The target is a hemolysin-type calcium-binding repeat-containing protein from Kibdelosporangium.

Target sequence: MPAPLTQLLAVVVASSGLFPVTAEPSNPLECTILGTPGADYLRGTPGDDVICGLEGNDVQLGRDGNDVLIGGPGRDILVGGPGNDELFGDDGNDVLLDTEGIGFENGGDGTDHCIGIGGTAFVRCERVITLPYQEWERAAG

Starting minibinder sequence: SKGSSSGGSGSASDLFDLADEIAEDVADKAIKYGASPELADRIYLKTRRILYDNVKPIAADMAS

Co-folded model of the target and the binder:
């Protein structure tokens, strides 16, 4: 009977996983700081935070620690701070800044400005500024 | 925090002050990474403009 094991394997295969996981490894993210559907000013702690702005035009400061900042829909400003941070602007025209540490910046949809240091991974950023100073345009065109 | 005073003086100006602080920090980091003072000043102004363009709608939404 494929009941327990086969169903787990089928679920993993159907959801893009393989064996034996019931879902993707380590997702969904657990927000340690949760905003509202309106405009928020969210401040992290000195530890590792997961800041979720939700809808609305938000300002998020990760501060110390290795943080994950998720802007959500809207016009967001995400500042990683010290540490190796991961910034996700999602929908809207966002500004992502992480000039202390090597991390990850994904602007998402819209016209996004991403500011970081060399070695940081930039994804879906229409304008990128790195330090030492360099300026890129993904879709200057 | 969200519990800021409603219609309080300087809520919107607090966001613009934050933008100034962020732009200054970016410029300071640029100097740390070898930028000349003149280049750092240009980075400051550009970063500040980017931030101001994005702060305006956020400040309006927080005031409503």
């Amino acid at each position: 009977m494929p009941a327990p094991l086969t169903q787990l394997l089928a679920v993993v295969v159907a959801s893009s996983g393989l064996f034996p996981v019931t879902a993707e490894p380590s997702n969904p993210l657990e927000c340690t700081i949760l905003g509202t559907p309106g405009a928020d000013y969210l401040r992290g702690t000195p530890g590792d935070d997961v800041i979720c702005g939700l809808e609305g035009n938000d300002v998020q400061l990760g501060r110390d620690g290795n943080d994950v900042l998720i802007g959500g829909p809207g016009r967001d400003i995400l500042v990683g701070g010290p540490g190796n941070d991961e910034l996700f602007g999602d929908d809207g025209n966002d500004v992502l800044l992480d000039t202390e540490g090597i991390g990850f910046e994904n602007g998402g949809d819209g016209t996004d400005h991403c500011i970081g240091i060399g070695g940081t991974a930039f994804v879906r950023c229409e304008r990128v500024i790195t330090l030492p100073y360099q300026e890129w345009e993904r879709a200057a065109g | 925090s969200k519990g800021s005073s409603s219609g309080g003086s300087g809520s919107a100006s607090d966001l613009f002050d934050l933008a100034d602080e962020i732009a200054e920090d970016v410029a300071d980091k640029a100097i740390k990474y070898g930028a000349s003072p003149e280049l750092a000043d240009r980075i400051y102004l550009k970063t500040r403009r980017i931030l101001y363009d994005n702060v305006k709608p956020i400040a309006a939404d927080m005031a409503s």

All structures and outcomes described here come from computational prediction and evaluation of the interface, and none is measured.

## Design 1

L39->F/I58->L is predicted to bind worse than the starting design, which remains the running best. Both positions lie in the binder's second helix, where L39 rests against target Y133 and I58 against target N57, V59 and I77. Both substitutions keep a hydrophobic side chain but change its shape. The variant has no reliable bound structure, so neither can be singled out.

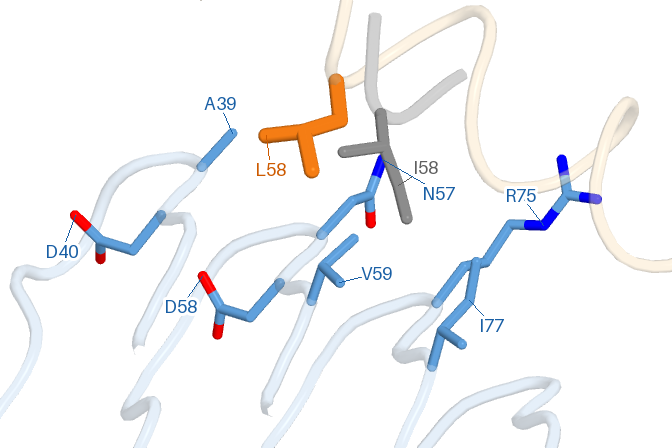
I58->L near target N57, V59 and I77, with the old side chain in gray, the new one in orange and target residues in blue. Dashes in these pictures mark polar contacts in a single prediction; some don't hold up in repeat predictions, and the text doesn't count them.

## Design 2

K29->R/I58->V also ranks worse. In the first helix, binder K29 touches target T99 and forms a salt bridge with target E100. Arginine keeps the charge on a bulkier group, while valine shortens I58 by one carbon. These look conservative, but the complex cannot be modelled with confidence and the cause stays open.

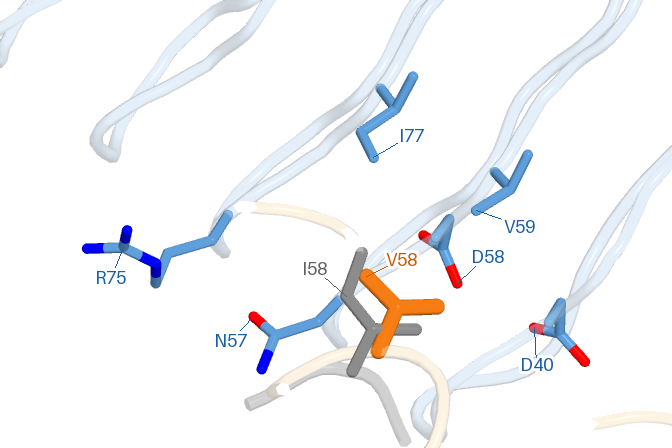
I58->V beside target N57, V59 and I77.

## Design 3

A30->V is computed to be unfavorable. Binder A30, in the first helix, lies against target L131, and with valine there no dependable binding arrangement emerges. A branched side chain may crowd this spot, and valine also favors a helix less than alanine does.

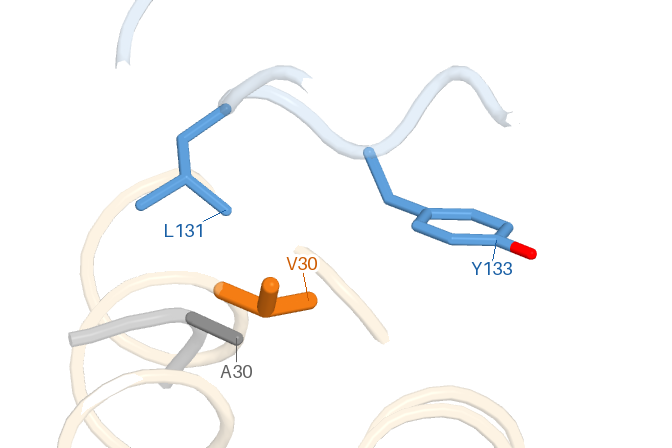
A30->V near target L131 and Y133.

## Design 4

N54->Q is predicted to improve binding and becomes the running best. In the second helix, binder N54 hydrogen bonds to target R75 and touches I77 and V95. Glutamine gives up that hydrogen bond but bonds to the backbone of target D76 and N93, while lying against R75, D76, I77 and V95. The extra methylene probably lets the same amide group reach backbone partners that asparagine cannot.

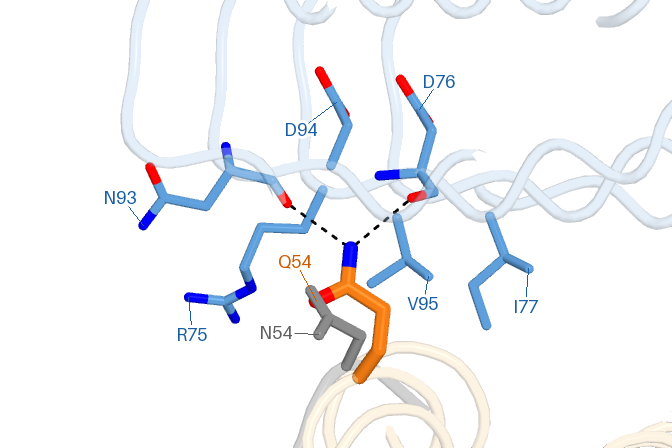
N54->Q among target R75, D76, I77, N93 and V95.

## Design 5

G10->M/D61->E ranks better, and both substitutions are carried forward. Binder G10, in the N-terminal loop, has no lasting target contact, whereas methionine settles against target Y41. Near the end of the second helix, binder D61 hydrogen bonds to target N57. The longer glutamate keeps that bond, packs against target A39 and N57, and bonds to the backbone of both. Either the new hydrophobic contact or the added reach could account for the gain.

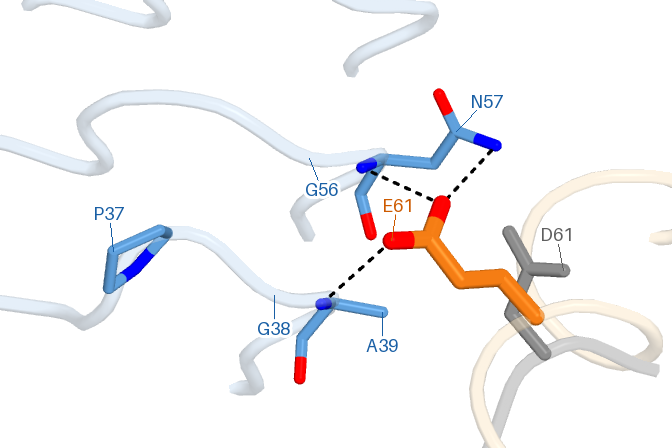
D61->E near target A39 and N57.

## Design 6

L39->W/I50->L is predicted to impair binding and is set aside. Tryptophan at binder position 39 leaves target Y133 for W136 and E137. Binder I50, midway along the second helix, touches target V95 and H113, but leucine retains only H113. Farther along, binder I58 loses target V59 and I77, although Q54 gains a hydrogen bond to target R75. The changed shapes may shift the helix away from the hydrophobic side chains of the target's strands.

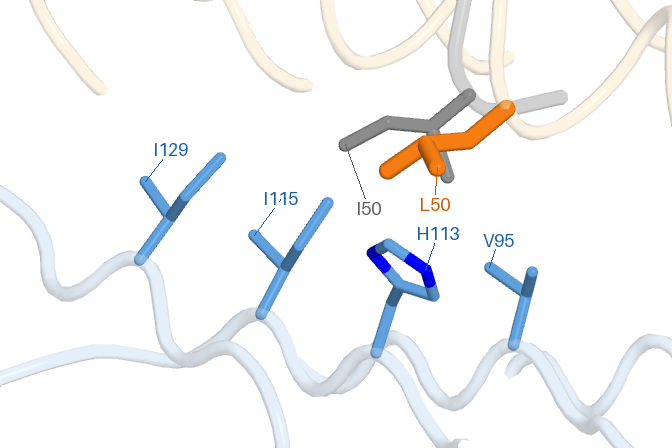
I50->L near target V95, H113 and I115.

## Design 7

K46->Q ranks about the same as the running best and is not adopted. Binder K46, in the second helix, packs against target I129 and forms a salt bridge with E135, but also sits near the positively charged R127. Glutamine keeps only the I129 contact. Losing an attraction and a repulsion together may leave little net change.

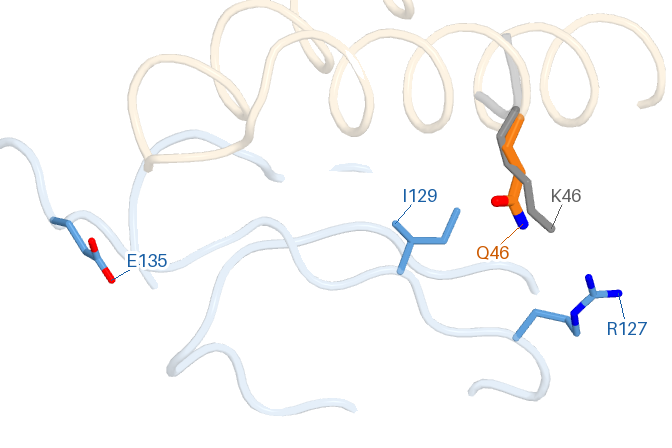
K46->Q among target R127, I129 and E135.

## Design 8

G8->F/I43->K is predicted to bind far worse. Binder G8, in the N-terminal loop, makes a backbone-to-backbone hydrogen bond with target Y41, which phenylalanine only grazes. Binder I43, in the second helix, sits against target L131 and Y133. Lysine keeps L131 and bonds to the backbone of T130, but loses Y133. The first helix picks up contacts, while binder E61 loses its bonds to the target backbone. Glycine's flexibility may be needed for the loop pairing, and a charge may suit the L131/Y133 surface poorly.

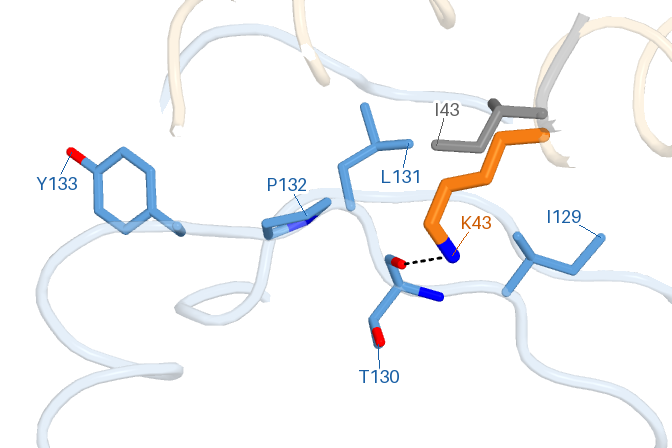
I43->K near target T130, L131 and Y133.

## Design 9

D25->E ranks worse. Binder D25, in the first helix, only brushes target T99, and glutamate makes no consistent contact at all. So small a change in contacts does not explain the result.

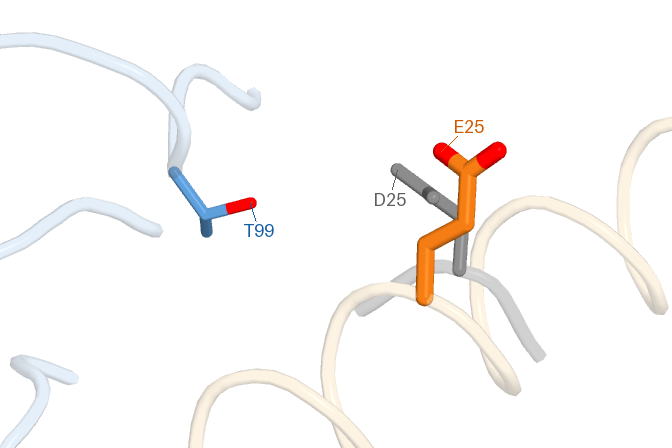
D25->E near target T99.

## Design 10

K29->N/I58->L is computed to be unfavorable. Asparagine at binder position 29 hydrogen bonds to target T99 but gives up the salt bridge with E100. Leucine at 58 keeps target N57 and loses V59 and I77, and the nearby binder E61 loses its bonds to the target backbone. Isoleucine, branched close to the main chain, may fit these strands better than leucine does. That agrees with design 1, though both designs include a second substitution.

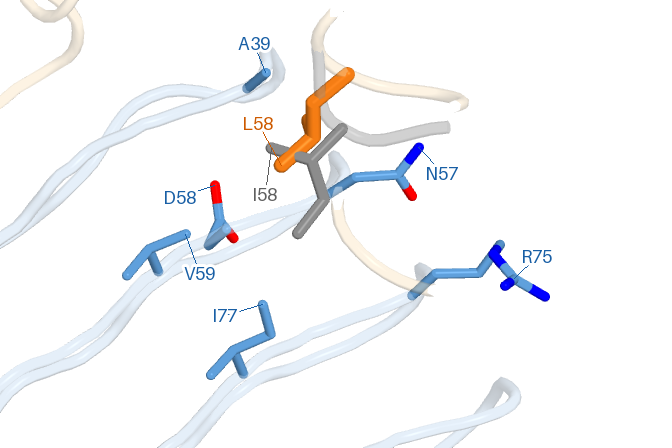
I58->L near target N57, V59 and I77.

## Design 11

I58->K/M62->L ranks far worse. Binder M62, at the end of the second helix, lies along target A39, D40 and Y41, and leucine offers a shorter, branched replacement. Lysine brings a charge to the position that covers target V59 and I77, which is plausibly costly. No trustworthy model of the complex is available to separate the two effects.

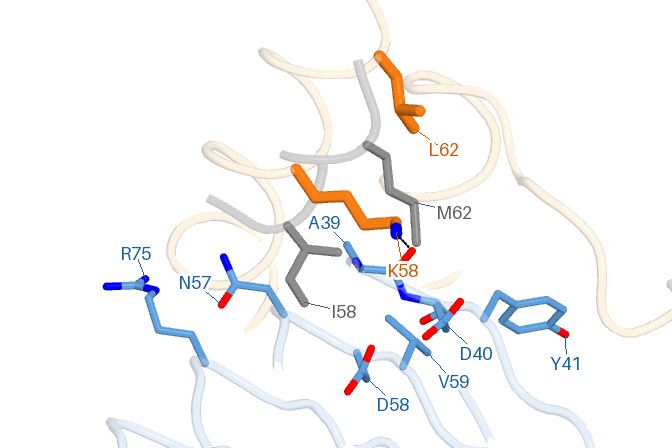
I58->K/M62->L near target A39, Y41, N57 and V59.

## Design 12

Y33->L/E61->Q is predicted to bind better and becomes the running best. At the end of the first helix, binder Y33 touches target I117, L131 and P132 and bonds to the backbone of T99. The smaller leucine keeps just L131 and P132. Binder K29 now meets target L131 and loses its salt bridge with E100, so an improved design can do without that charge pair.

Glutamine at binder position 61 keeps the hydrogen bonds to target N57, loses the one to the A39 backbone and adds packing against G56. Unlike glutamate, its amide can donate hydrogen bonds as well as accept them, which may suit this backbone-rich site. This comparison alone cannot divide the credit.

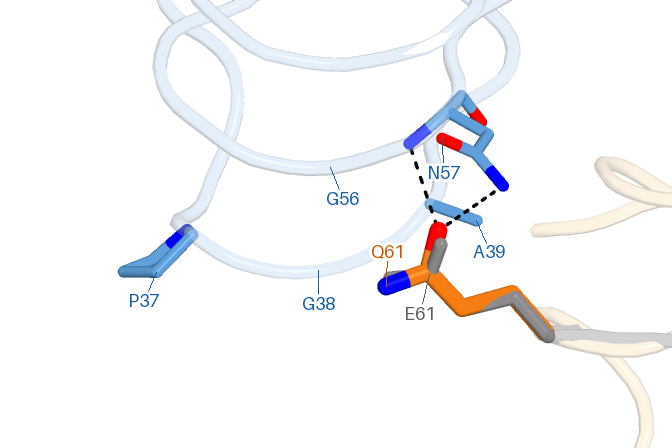
E61->Q near target A39, G56 and N57.

## Design 13

L39->T/I50->D is computed to be strongly unfavorable, and the running best stands. Both substitutions shrink hydrophobic side chains in the binder's second helix and make them polar: L39 faces target Y133, and I50 faces V95 and H113. Burying aspartate against valine would be expected to cost a good deal, but the variant's placement is too uncertain to confirm this.

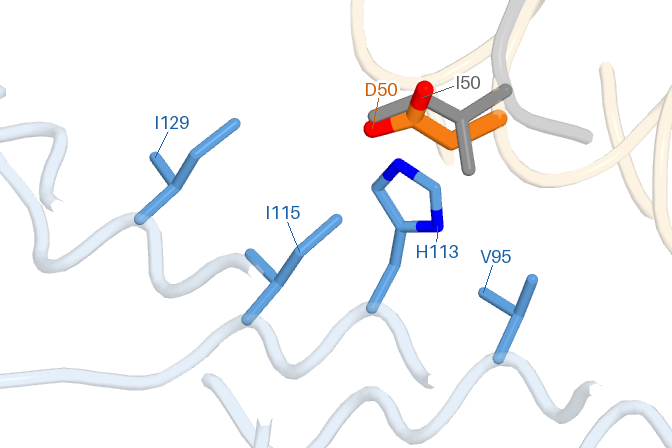
I50->D near target V95 and H113, with the variant laid onto the earlier design's pose.

## Design 14

S5->N/K32->E leaves predicted binding essentially unchanged and is not kept. Binder position 5 is in the N-terminal loop and position 32 in the first helix. Neither holds a persistent target contact before or after, which probably explains why even a charge reversal is tolerated.

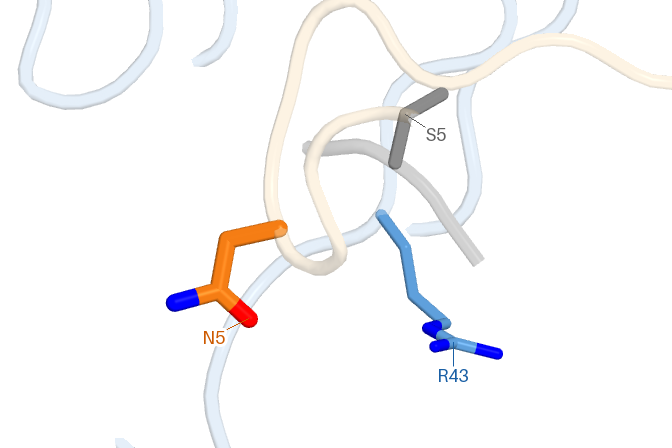
S5->N with target R43, the old binder laid onto the new pose.

## Design 15

I43->L/M62->F is predicted to bind far worse. Both binder positions keep their partners: target L131 and Y133 for position 43, and A39, D40 and Y41 for position 62. Nearby, however, binder P57 and Q61 lose backbone hydrogen bonds involving target N57, and Q61 loses target G56. The rigid phenyl ring may displace the end of the helix, though the leucine could contribute too. Keeping the same neighbors does not guarantee the same fit.

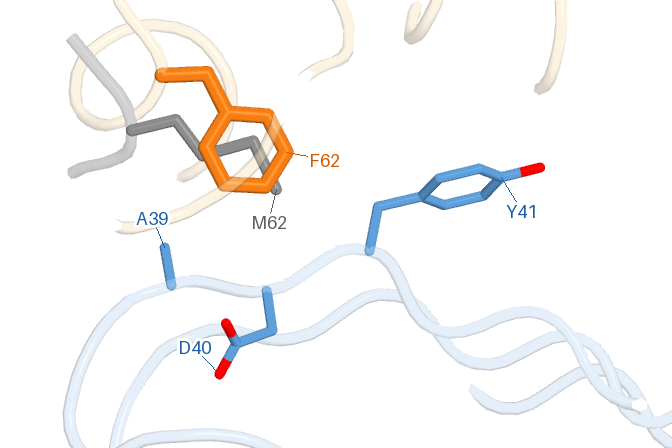
M62->F against target A39, D40 and Y41.

## Design 16

G8->V/I50->T ranks far worse. Valine at binder position 8 loses the backbone pairing with target Y41, and binder M62 loses Y41 as well, while binder A30 parts from target L131. Threonine at 50 still touches target V95 and H113, but with less hydrophobic surface. As in design 8, a large decline accompanies the loss of G8, although the second substitution may share the blame.

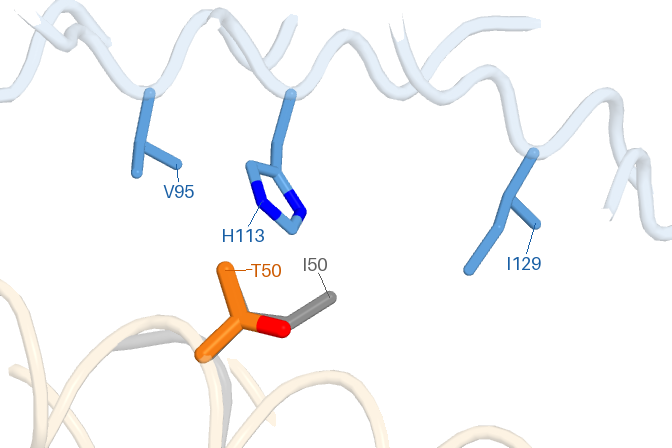
I50->T near target V95 and H113.

## Design 17

Q61->E is predicted to impair binding. Glutamate keeps hydrogen bonds to target N57 and regains one to the A39 backbone, but no longer packs against G56 or N57. Binder Q54 also gains a bond to target R75. This reversal isolates position 61 and supports glutamine's share in the gain of design 12. A neutral amide is probably easier than a carboxylate to bury against these loops.

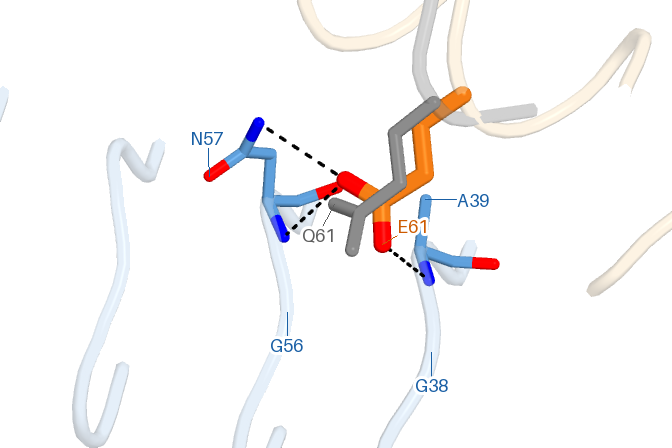
Q61->E near target A39, G56 and N57.

## Design 18

K29->S/G34->P is computed to be strongly unfavorable. Serine removes most of the side chain that binder K29 lays against target T99 and L131. Binder G34 lightly touches target P132 from the turn between the helices, where proline would restrict the backbone. Lost packing or a distorted turn could be responsible, but the prediction settles on no clear complex.

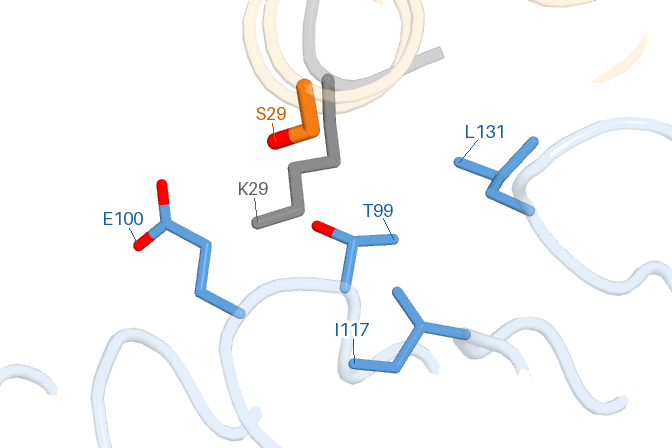
K29->S near target T99, E100 and L131.

## What the target wants

The best design overall is design 12, which carries G10->M/Y33->L/N54->Q/D61->Q relative to the start. It is predicted to bind far better than the starting design, with a confidently modelled interface.

Final sequence: SKGSSSGGSMSASDLFDLADEIAEDVADKAIKLGASPELADRIYLKTRRILYDQVKPIAAQMAS

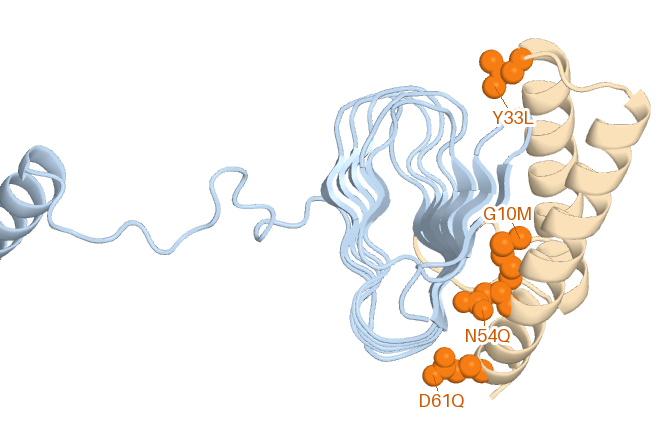
The final complex, with the target in pale blue, the binder in pale orange and the side chains that differ from the start as orange spheres.

The predictions favor hydrophobic side chains along the binder's second helix: I50, L51 and I58 over target V59, I77, V95 and H113, and L39 and I43 by target Y133. Beside them, they favor long, neutral amides that reach the target backbone, with Q54 at target D76 and N93 and Q61 at target N57. These glutamines have the clearest support, since each is tested alone.

At the edges, the favored design places a small A30, along with L33 and the long side chain of K29, against target L131. Around target Y41 it uses G8 for backbone pairing and M10 and M62 for packing. The salt bridges from binder positions 29 and 46 appear dispensable.

The predictions argue against valine at binder position 30 and glutamate at 25 or 61. With less certainty, because the substitutions come in pairs, they also disfavor replacing G8, putting proline at 34, introducing charged or polar groups at 39, 43, 50 or 58, and reshaping the second helix's hydrophobic contacts, even with a swap as mild as isoleucine to leucine.